# Designing a minibinder for a hemerythrin-like protein

The target is a hemerythrin-like domain-containing protein from Bacteroidota.

Target sequence: MSKEFFIWRDNFSVGNQIIDDQHKKLIAIINRLYQSYMDKKQVDEISSIMKELADYTRYHFTTEENLIREKKYPFIAEHIKEHDFFIEELRNFKEQFDSSPSILTLKVMTFLQKWLKEHILVNDQKYKEYIVR

Starting binder: MEEIAENLAEILRDNPSAREAFEKAREEIKGSDSLEEAEEIVEEFRDSVDDEDWDANFLFFILPGLLKGAGISLREFKRFMDRILEEGERLLRQ

In silico complex, binder last:
């Protein structure tokens, strides 16, 4: 069985099907980015997947922010700051897509691993009790 | 490259099973004479690491990415792994 870069696990769940499905979709896009890099796809294909990731992430963050705002999650301002930071970092990576596309892609993958772990396993778990009511 | 090495060294500091696997991989790669051999060794470790160990899995997905995509030599790859081990050990002592 071929391993994937990120594997969804049940303890990633925040108890909301819409949010969990969106997290699964984010993971799937990241796995495609890695596989395209390993398959040595052209820069345009890799850049297209990075755009897809950025676009879906904005959509996901909007969904998540609306839900936790509706549920009156008290730490939403801090949560939104983390979302804004991620979006800004993705934009910065895309602007630096010049002389070393391979190194940049690996830097993006390293950033994504660290951020997604923190986002799903730590920050999103903090709002879980507010959204399951 | 420095940013990648720093992140991997933090993983080695924080995850003993990932550190053990990385050390074993580096020892097996010590005798390799080609990027192809090193790649095969890294892939064996990738396939043997517990799917549930997020950090260990990341290590063994990023290493093949360096070998296949970054255009580094076998010598550079070995030195990069050594640098990660040294920094991880330094961080662990803090």
């Amino acid at each position: 069985m071929s391993k994937e870069f990120f594997i969804w696990r049940d303890n990633f769940s925040v108890g909301n099907q819409i949010i969990d499905d969106q997290h699964k979709k984010l993971i799937a896009i990241i796995n495609r980015l890695y596989q395209s890099y390993m398959d040595k796809k052209q820069v345009d294909e890799i850049s297209s997947i990075m755009k897809e990731l950025a676009d879906y992430t904005r959509y996901h963050f909007t969904t998540e922010e609306n839900l936790i705002r509706e549920k009156k999650y008290p730490f939403i301002a801090e949560h939104i700051k983390e979302h804004d930071f991620f979006i800004e970092e993705l934009r910065n990576f895309k602007e630096q897509f010049d002389s070393s596309p391979s190194i940049l892609t690996l830097k993006v993958m390293t950033f994504l691993q660290k951020w997604l772990k923190e986002h799903i396993l730590v920050n999103d778990q903090k709002y879980k009790e507010y959204i399951v009511r | 490259m420095e940013e990648i090495a720093e992140n991997l060294a933090e993983i080695l500091r924080d995850n003993p099973s990932a550190r053990e696997a990385f050390e074993k991989a580096r020892e097996e790669i010590k005798g390799s004479d080609s990027l192809e051999e090193a790649e095969e060794i890294v892939e064996e470790f990738r396939d043997s690491v517990d799917d549930e160990d997020w950090d260990a899995n990341f290590l063994f997905f990023i290493l093949p990415g360096l070998l296949k995509g970054a255009g580094i030599s076998l010598r550079e790859f070995k030195r990069f792994m050594d640098r990660i081990l040294e920094e991880g050990e330094r961080l662990l002592r803090q």

All structures here are computed, and every statement about binding is a prediction drawn from a modeled interface, not a measurement.

## 1. Position 4

What happens when the binder's first helix takes I to L at position 4? Computed binding stays about level. Both side chains rest against target L106 and K107, and their similar size and hydrophobicity probably make them interchangeable here. The starting binder remains the parent sequence, the best design so far.

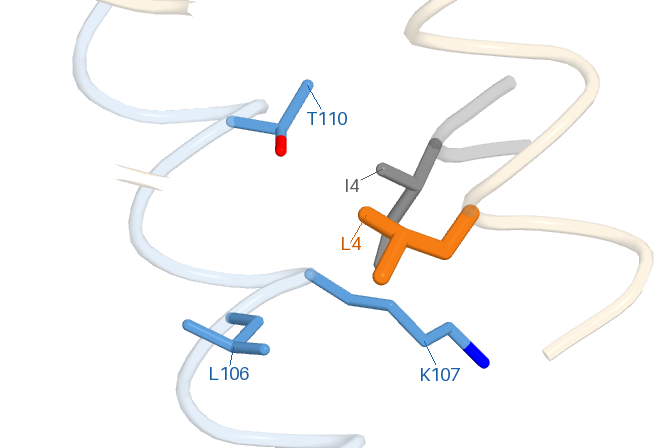
I to L at position 4 beside target L106, K107 and T110, with the old side chain gray, the new one orange and target residues blue. These views use one predicted model apiece and draw its polar contacts as dashes; the text follows the consensus of the predictions, so the two can differ.

## 2. Positions 62 and 64

How does the fourth helix respond to I to R at position 62 and P to H at position 64? Computed binding goes down sharply, and the variant cannot be placed reliably on the target. In the parent sequence, I62 lies against target L106, while P64 only grazes target Y34 and M38. A charge facing leucine is a plausible problem, though either substitution could be responsible. Neither is kept.

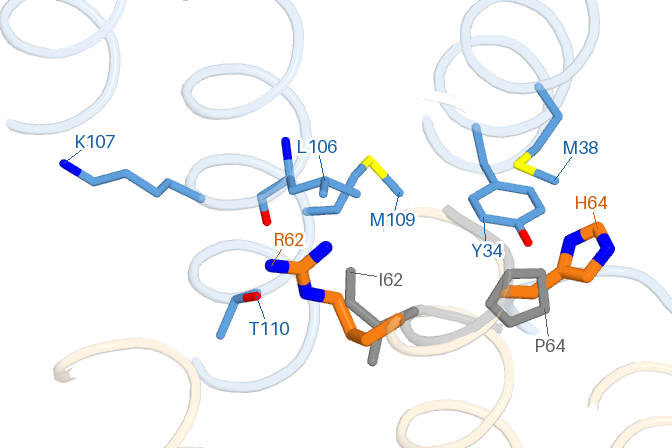
I to R at position 62 and P to H at position 64, laid onto the parent's pose near target Y34, M38 and L106.

## 3. Position 69

What does G to F at position 69, in a binder loop, do? Computed binding goes down. The backbone hydrogen bond to target S102 survives, and the ring adds contact with target Y37, M38 and K40. These contacts do not explain the decline, although the rigid ring may fit awkwardly. Glycine stays.

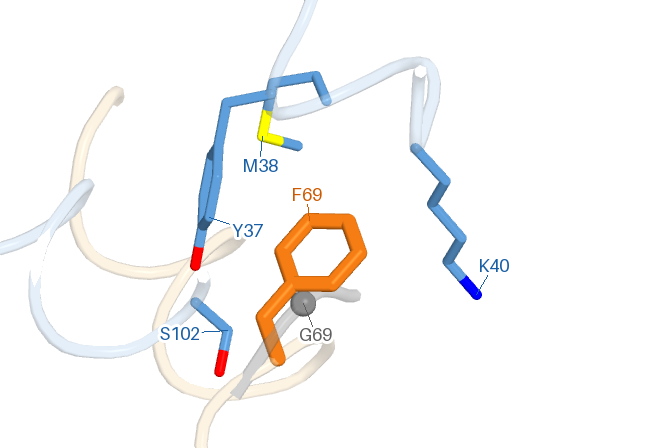
G to F at position 69, with target Y37, M38, K40 and S102.

## 4. Position 69

And G to V at position 69? This time computed binding hardly moves. Valine reaches the same target residues, Y37, M38 and K40, while the hydrogen bond to target S102 disappears and the backbone of binder K68 bonds to target K40. The smaller side chain seems easier to accommodate than phenylalanine, but the parent sequence stands.

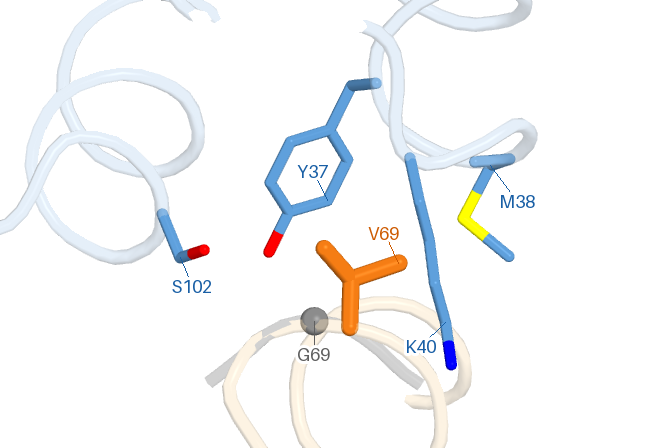
G to V at position 69, with target Y37, M38, K40 and S102.

## 5. Positions 10, 46, 50 and 68

What comes of combining E to K at position 10, R to Q at position 46, D to Y at position 50 and K to R at position 68? Computed binding is essentially unchanged. Binder position 10 loses its salt bridge to target K114, and position 46 trades a backbone hydrogen bond to target K3 for packing. Binder Y50 settles against target K3 and I7 and bonds to the backbone of target E4, while binder R68 still meets target M38. Gains and losses may cancel, and nothing is carried forward.

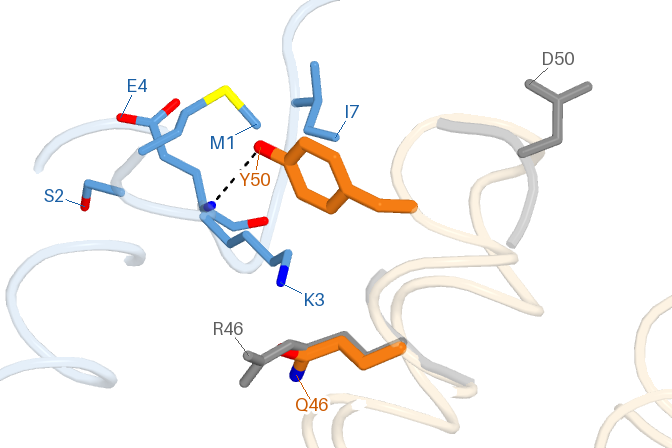
D to Y at position 50 and R to Q at position 46 near target K3, E4 and I7, with the old binder laid onto the new pose.

## 6. Position 51

Does D to E at position 51 matter? Computed binding holds about steady. The loop aspartate forms a salt bridge with target K3 and touches target I7, whereas the longer glutamate only brushes that region. The bridge therefore appears dispensable. The parent sequence keeps D51.

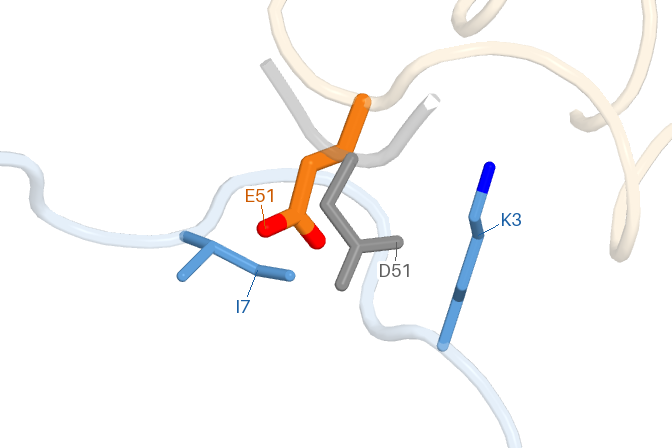
D to E at position 51, with target K3 and I7.

## 7. Positions 10 and 57

What about E to S at position 10 with N to W at position 57? Computed binding drops. Serine gives up the salt bridge to target K114. Tryptophan replaces a hydrogen bond to target K3 with packing against target K3 and I7 and a bond to the backbone of target F5, while binder V49 and D51 lose their polar links to that lysine. Variant 5 tolerates losing the K114 bridge, so suspicion falls on the bulky tryptophan, without proof. Both substitutions are discarded.

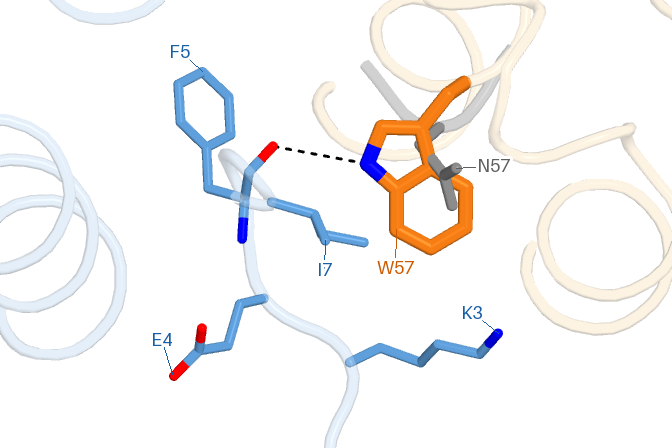
N to W at position 57, with target K3, E4, F5 and I7.

## 8. Positions 1 and 54

How does the binder fare with M to F at position 1 and W to S at position 54? Its computed binding goes down. Either residue at position 1 touches target I103. At position 54, tryptophan covers target F6, F12, Q113 and K117, but serine offers only a hydrogen bond to K117. Uncovering the target's two phenylalanines is the likelier cost, though the substitutions are not tested apart. The parent sequence is retained.

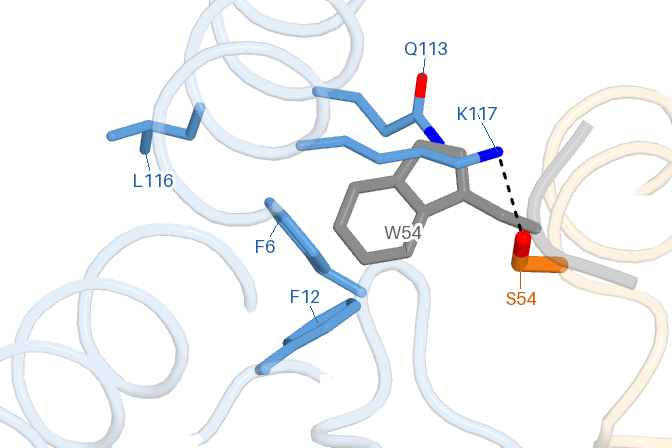
W to S at position 54, with target F6, F12, Q113, L116 and K117.

## 9. Positions 7, 46, 49 and 55

What follows from N to L at position 7, R to W at position 46, V to D at position 49 and D to Q at position 55? Computed binding falls steeply, leaving no trustworthy model of the complex. In the parent sequence, N7 meets target T110 and K114, the backbones of R46 and V49 bond to target K3, and D55 engages target Q113 and K117. Without a pose, the failure cannot be traced to any one substitution, and the set is dropped.

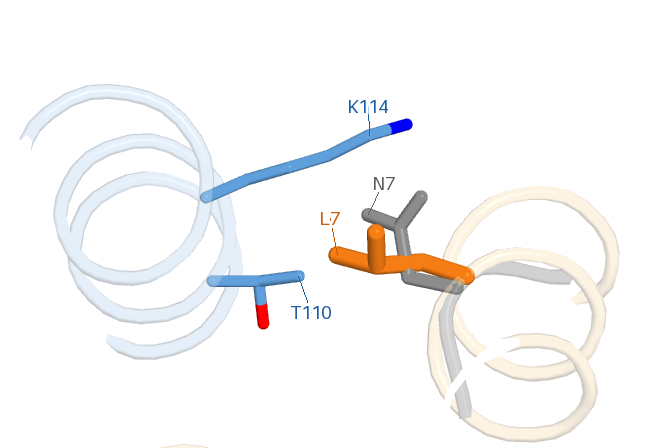
N to L at position 7, laid onto the parent's pose beside target T110 and K114.

## 10. Position 10

Is anything altered by E to D at position 10? Computed binding remains much the same. The shorter acid still forms the salt bridge with target K114, whose flexible side chain can presumably adjust. Glutamate stays in the parent sequence.

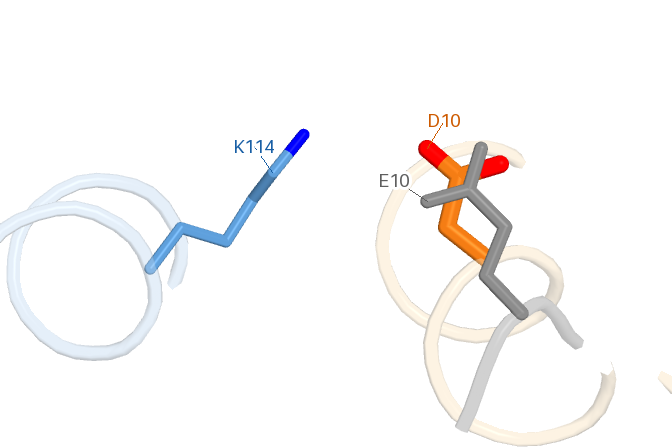
E to D at position 10, with target K114.

## 11. Position 61

What is the effect of F to A at position 61, in the fourth helix? Computed binding goes up. Phenylalanine presses against target K3, E4, F5 and Y34; alanine keeps the F5 contact and the backbone hydrogen bond to Y34. Binder R46 now lies against target K3 and bonds to the backbone of target E4, although some other hydrogen bonds vanish. The ring may have been crowding the interface, so that a smaller residue lets the surfaces settle together. This variant becomes the parent sequence.

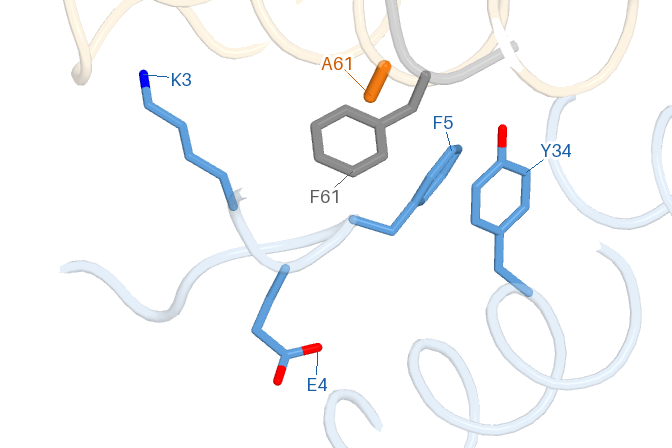
F to A at position 61, with target K3, E4, F5 and Y34.

## 12. Position 64

With A61 in place, what does P to K at position 64 bring? A decline in computed binding. Proline scarcely reaches target Y34 and M38, while lysine packs against M38. Elsewhere, binder R46 loses a hydrogen bond to the backbone of target F5, and binder W54 loses contact with target Q113. Replacing the rigid proline may shift how the helix sits. The substitution is set aside.

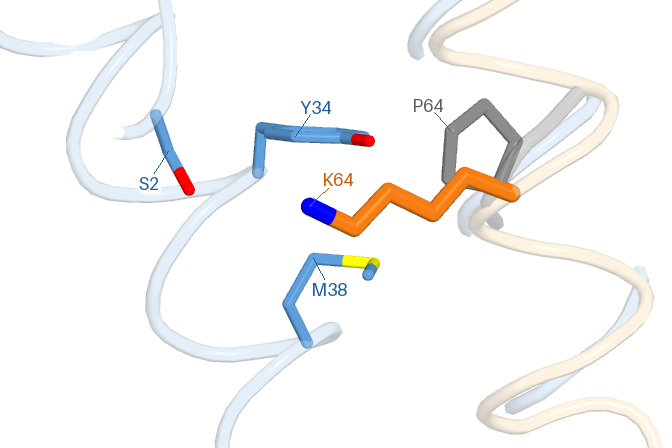
P to K at position 64, with target S2, Y34 and M38.

## 13. Positions 47 and 64

What if D to E at position 47 accompanies P to K at position 64? Computed binding again goes down. Either acid merely skims the target's N-terminus, and binder K64 once more meets target M38 while binder R46 loses its bond to target F5. The resemblance to variant 12 points to position 64 as the cause. The parent sequence is unchanged.

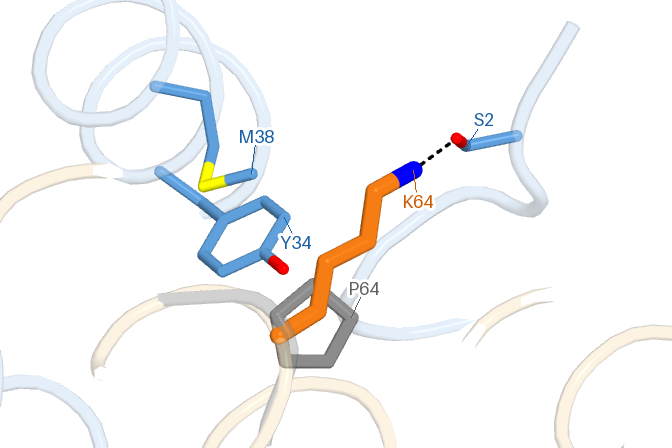
P to K at position 64 in this variant, with target S2, Y34 and M38.

## 14. Positions 54, 65, 69 and 70

Where do W to M at position 54, G to A at position 65, G to L at position 69 and A to P at position 70 lead? Computed binding rises. Methionine gives up target Q113 and L116 but, unlike serine, still covers target F6 and F12. Binder A65 adds packing against target Y37, and binder P70 rests on target S102 in place of a backbone bond to Y37.

Where glycine made little contact, binder L69 lies against target S102, I103 and L106, a different patch from the one phenylalanine and valine reach. Better nonpolar coverage is a reasonable explanation, though no single substitution can be credited. All four enter the parent sequence.

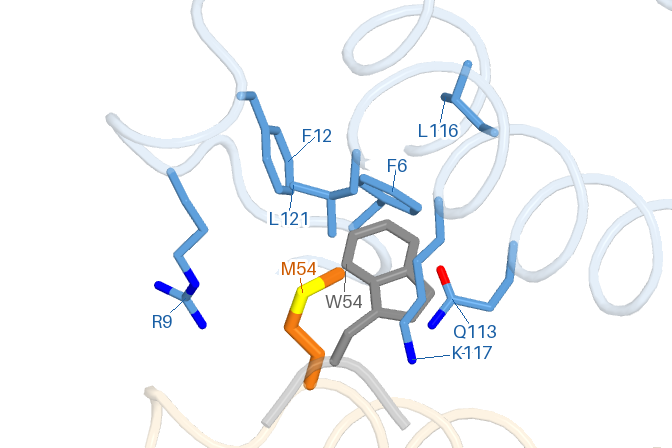
W to M at position 54, with target F6, R9, F12 and K117 among the surrounding residues.

## 15. Positions 7, 65, 66 and 70

How do N to H at position 7, A to Y at position 65, L to R at position 66 and P to M at position 70 play out? Computed binding goes down by a large margin. Histidine still touches target T110 and K114, but without the hydrogen bond. Tyrosine leaves target Y37 for M38, T105 and L106, arginine keeps only glancing contact with target L106, and methionine loses target S102. As in variant 2, an arginine replaces a hydrophobic partner of L106, which is suggestive but not isolated. None is adopted.

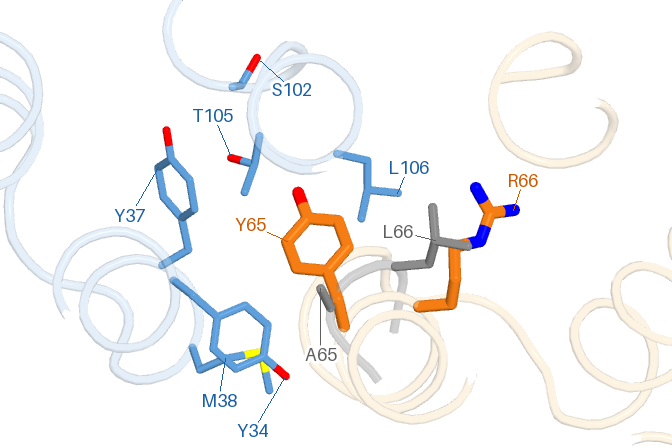
A to Y at position 65 and L to R at position 66, with target Y37, M38, T105 and L106.

## 16. Position 7

What does N to F at position 7 do by itself? There is little change in computed binding. The ring lies along target T110, Q113 and K114, while K114 loses both its hydrogen bond from this position and its salt bridge with binder E10. Packing seems to compensate for the polar links. The parent sequence keeps asparagine.

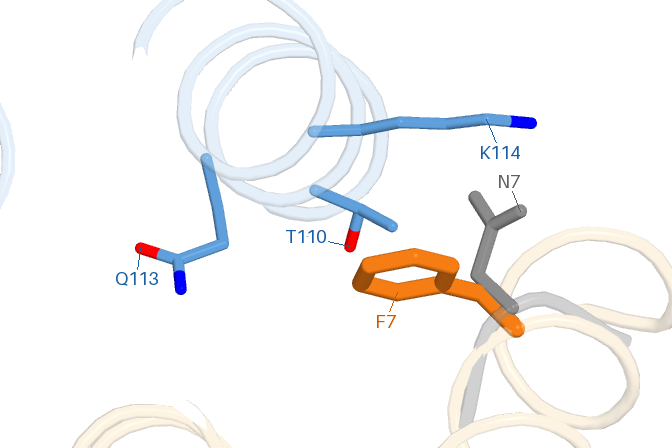
N to F at position 7, with target T110, Q113 and K114.

## 17. Positions 46 and 62

What results from R to W at position 46 with I to M at position 62? Computed binding goes up. Tryptophan, in the third helix, gives up arginine's side-chain hydrogen bonds but packs against target K3 and Y34 and keeps the backbone bond to K3. Isoleucine in the current parent touches target F5, whereas flexible methionine spans both F5 and L106.

Either substitution may supply the gain. W46 also appears in variant 9, so the steep fall there probably reflects its companions or the different parent. Both substitutions are kept.

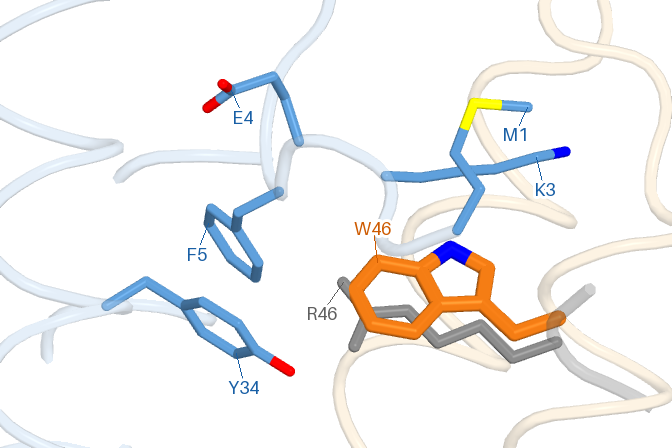
R to W at position 46, with target M1, K3, E4, F5 and Y34.

## What the predictions favor

Variant 17 is the best design overall, with a confidently modeled interface and computed binding far above that of the starting binder.

Final binder: MEEIAENLAEILRDNPSAREAFEKAREEIKGSDSLEEAEEIVEEFWDSVDDEDMDANFLFAMLPALLKLPGISLREFKRFMDRILEEGERLLRQ

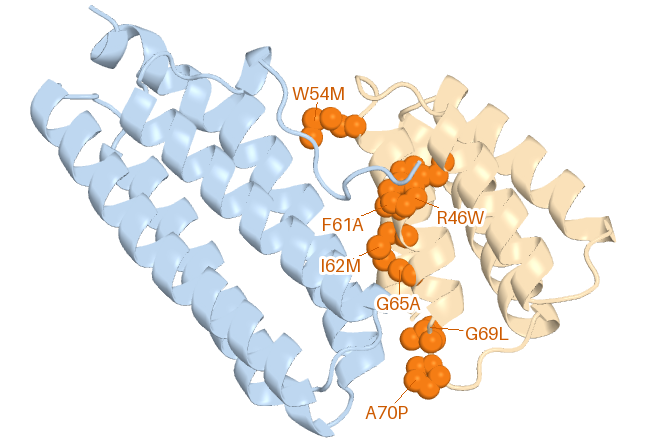
The final complex, with the target pale blue, the binder pale orange and side chains that differ from the start as orange spheres.

The predictions favor a well-fitted nonpolar face on the binder's fourth helix and the following loop. Position 54 suits a sizeable hydrophobic residue over target F6 and F12, and binder F58 stays against target F5, T110 and Q113. Small residues fit at positions 61 and 65, beside target Y34 and Y37, with A61 the only gain traced to a single substitution. Binder I4, M62, L66 and L69 surround target L106, and binder W46 lies against target K3 and Y34.

Polar contacts complete the modeled interface, including binder D55 with target K117 and binder E52 with target R9. Those at positions 7, 10 and 51 appear negotiable.

The predictions argue against phenylalanine at position 61 or 69 and against replacing P64 with lysine. Less certainly, because these come only in combinations, they discourage arginine facing target L106, serine at position 54, and bulky rings at positions 57 and 65. On this target, added contact does not reliably raise computed binding; the side chain apparently also has to fit the space.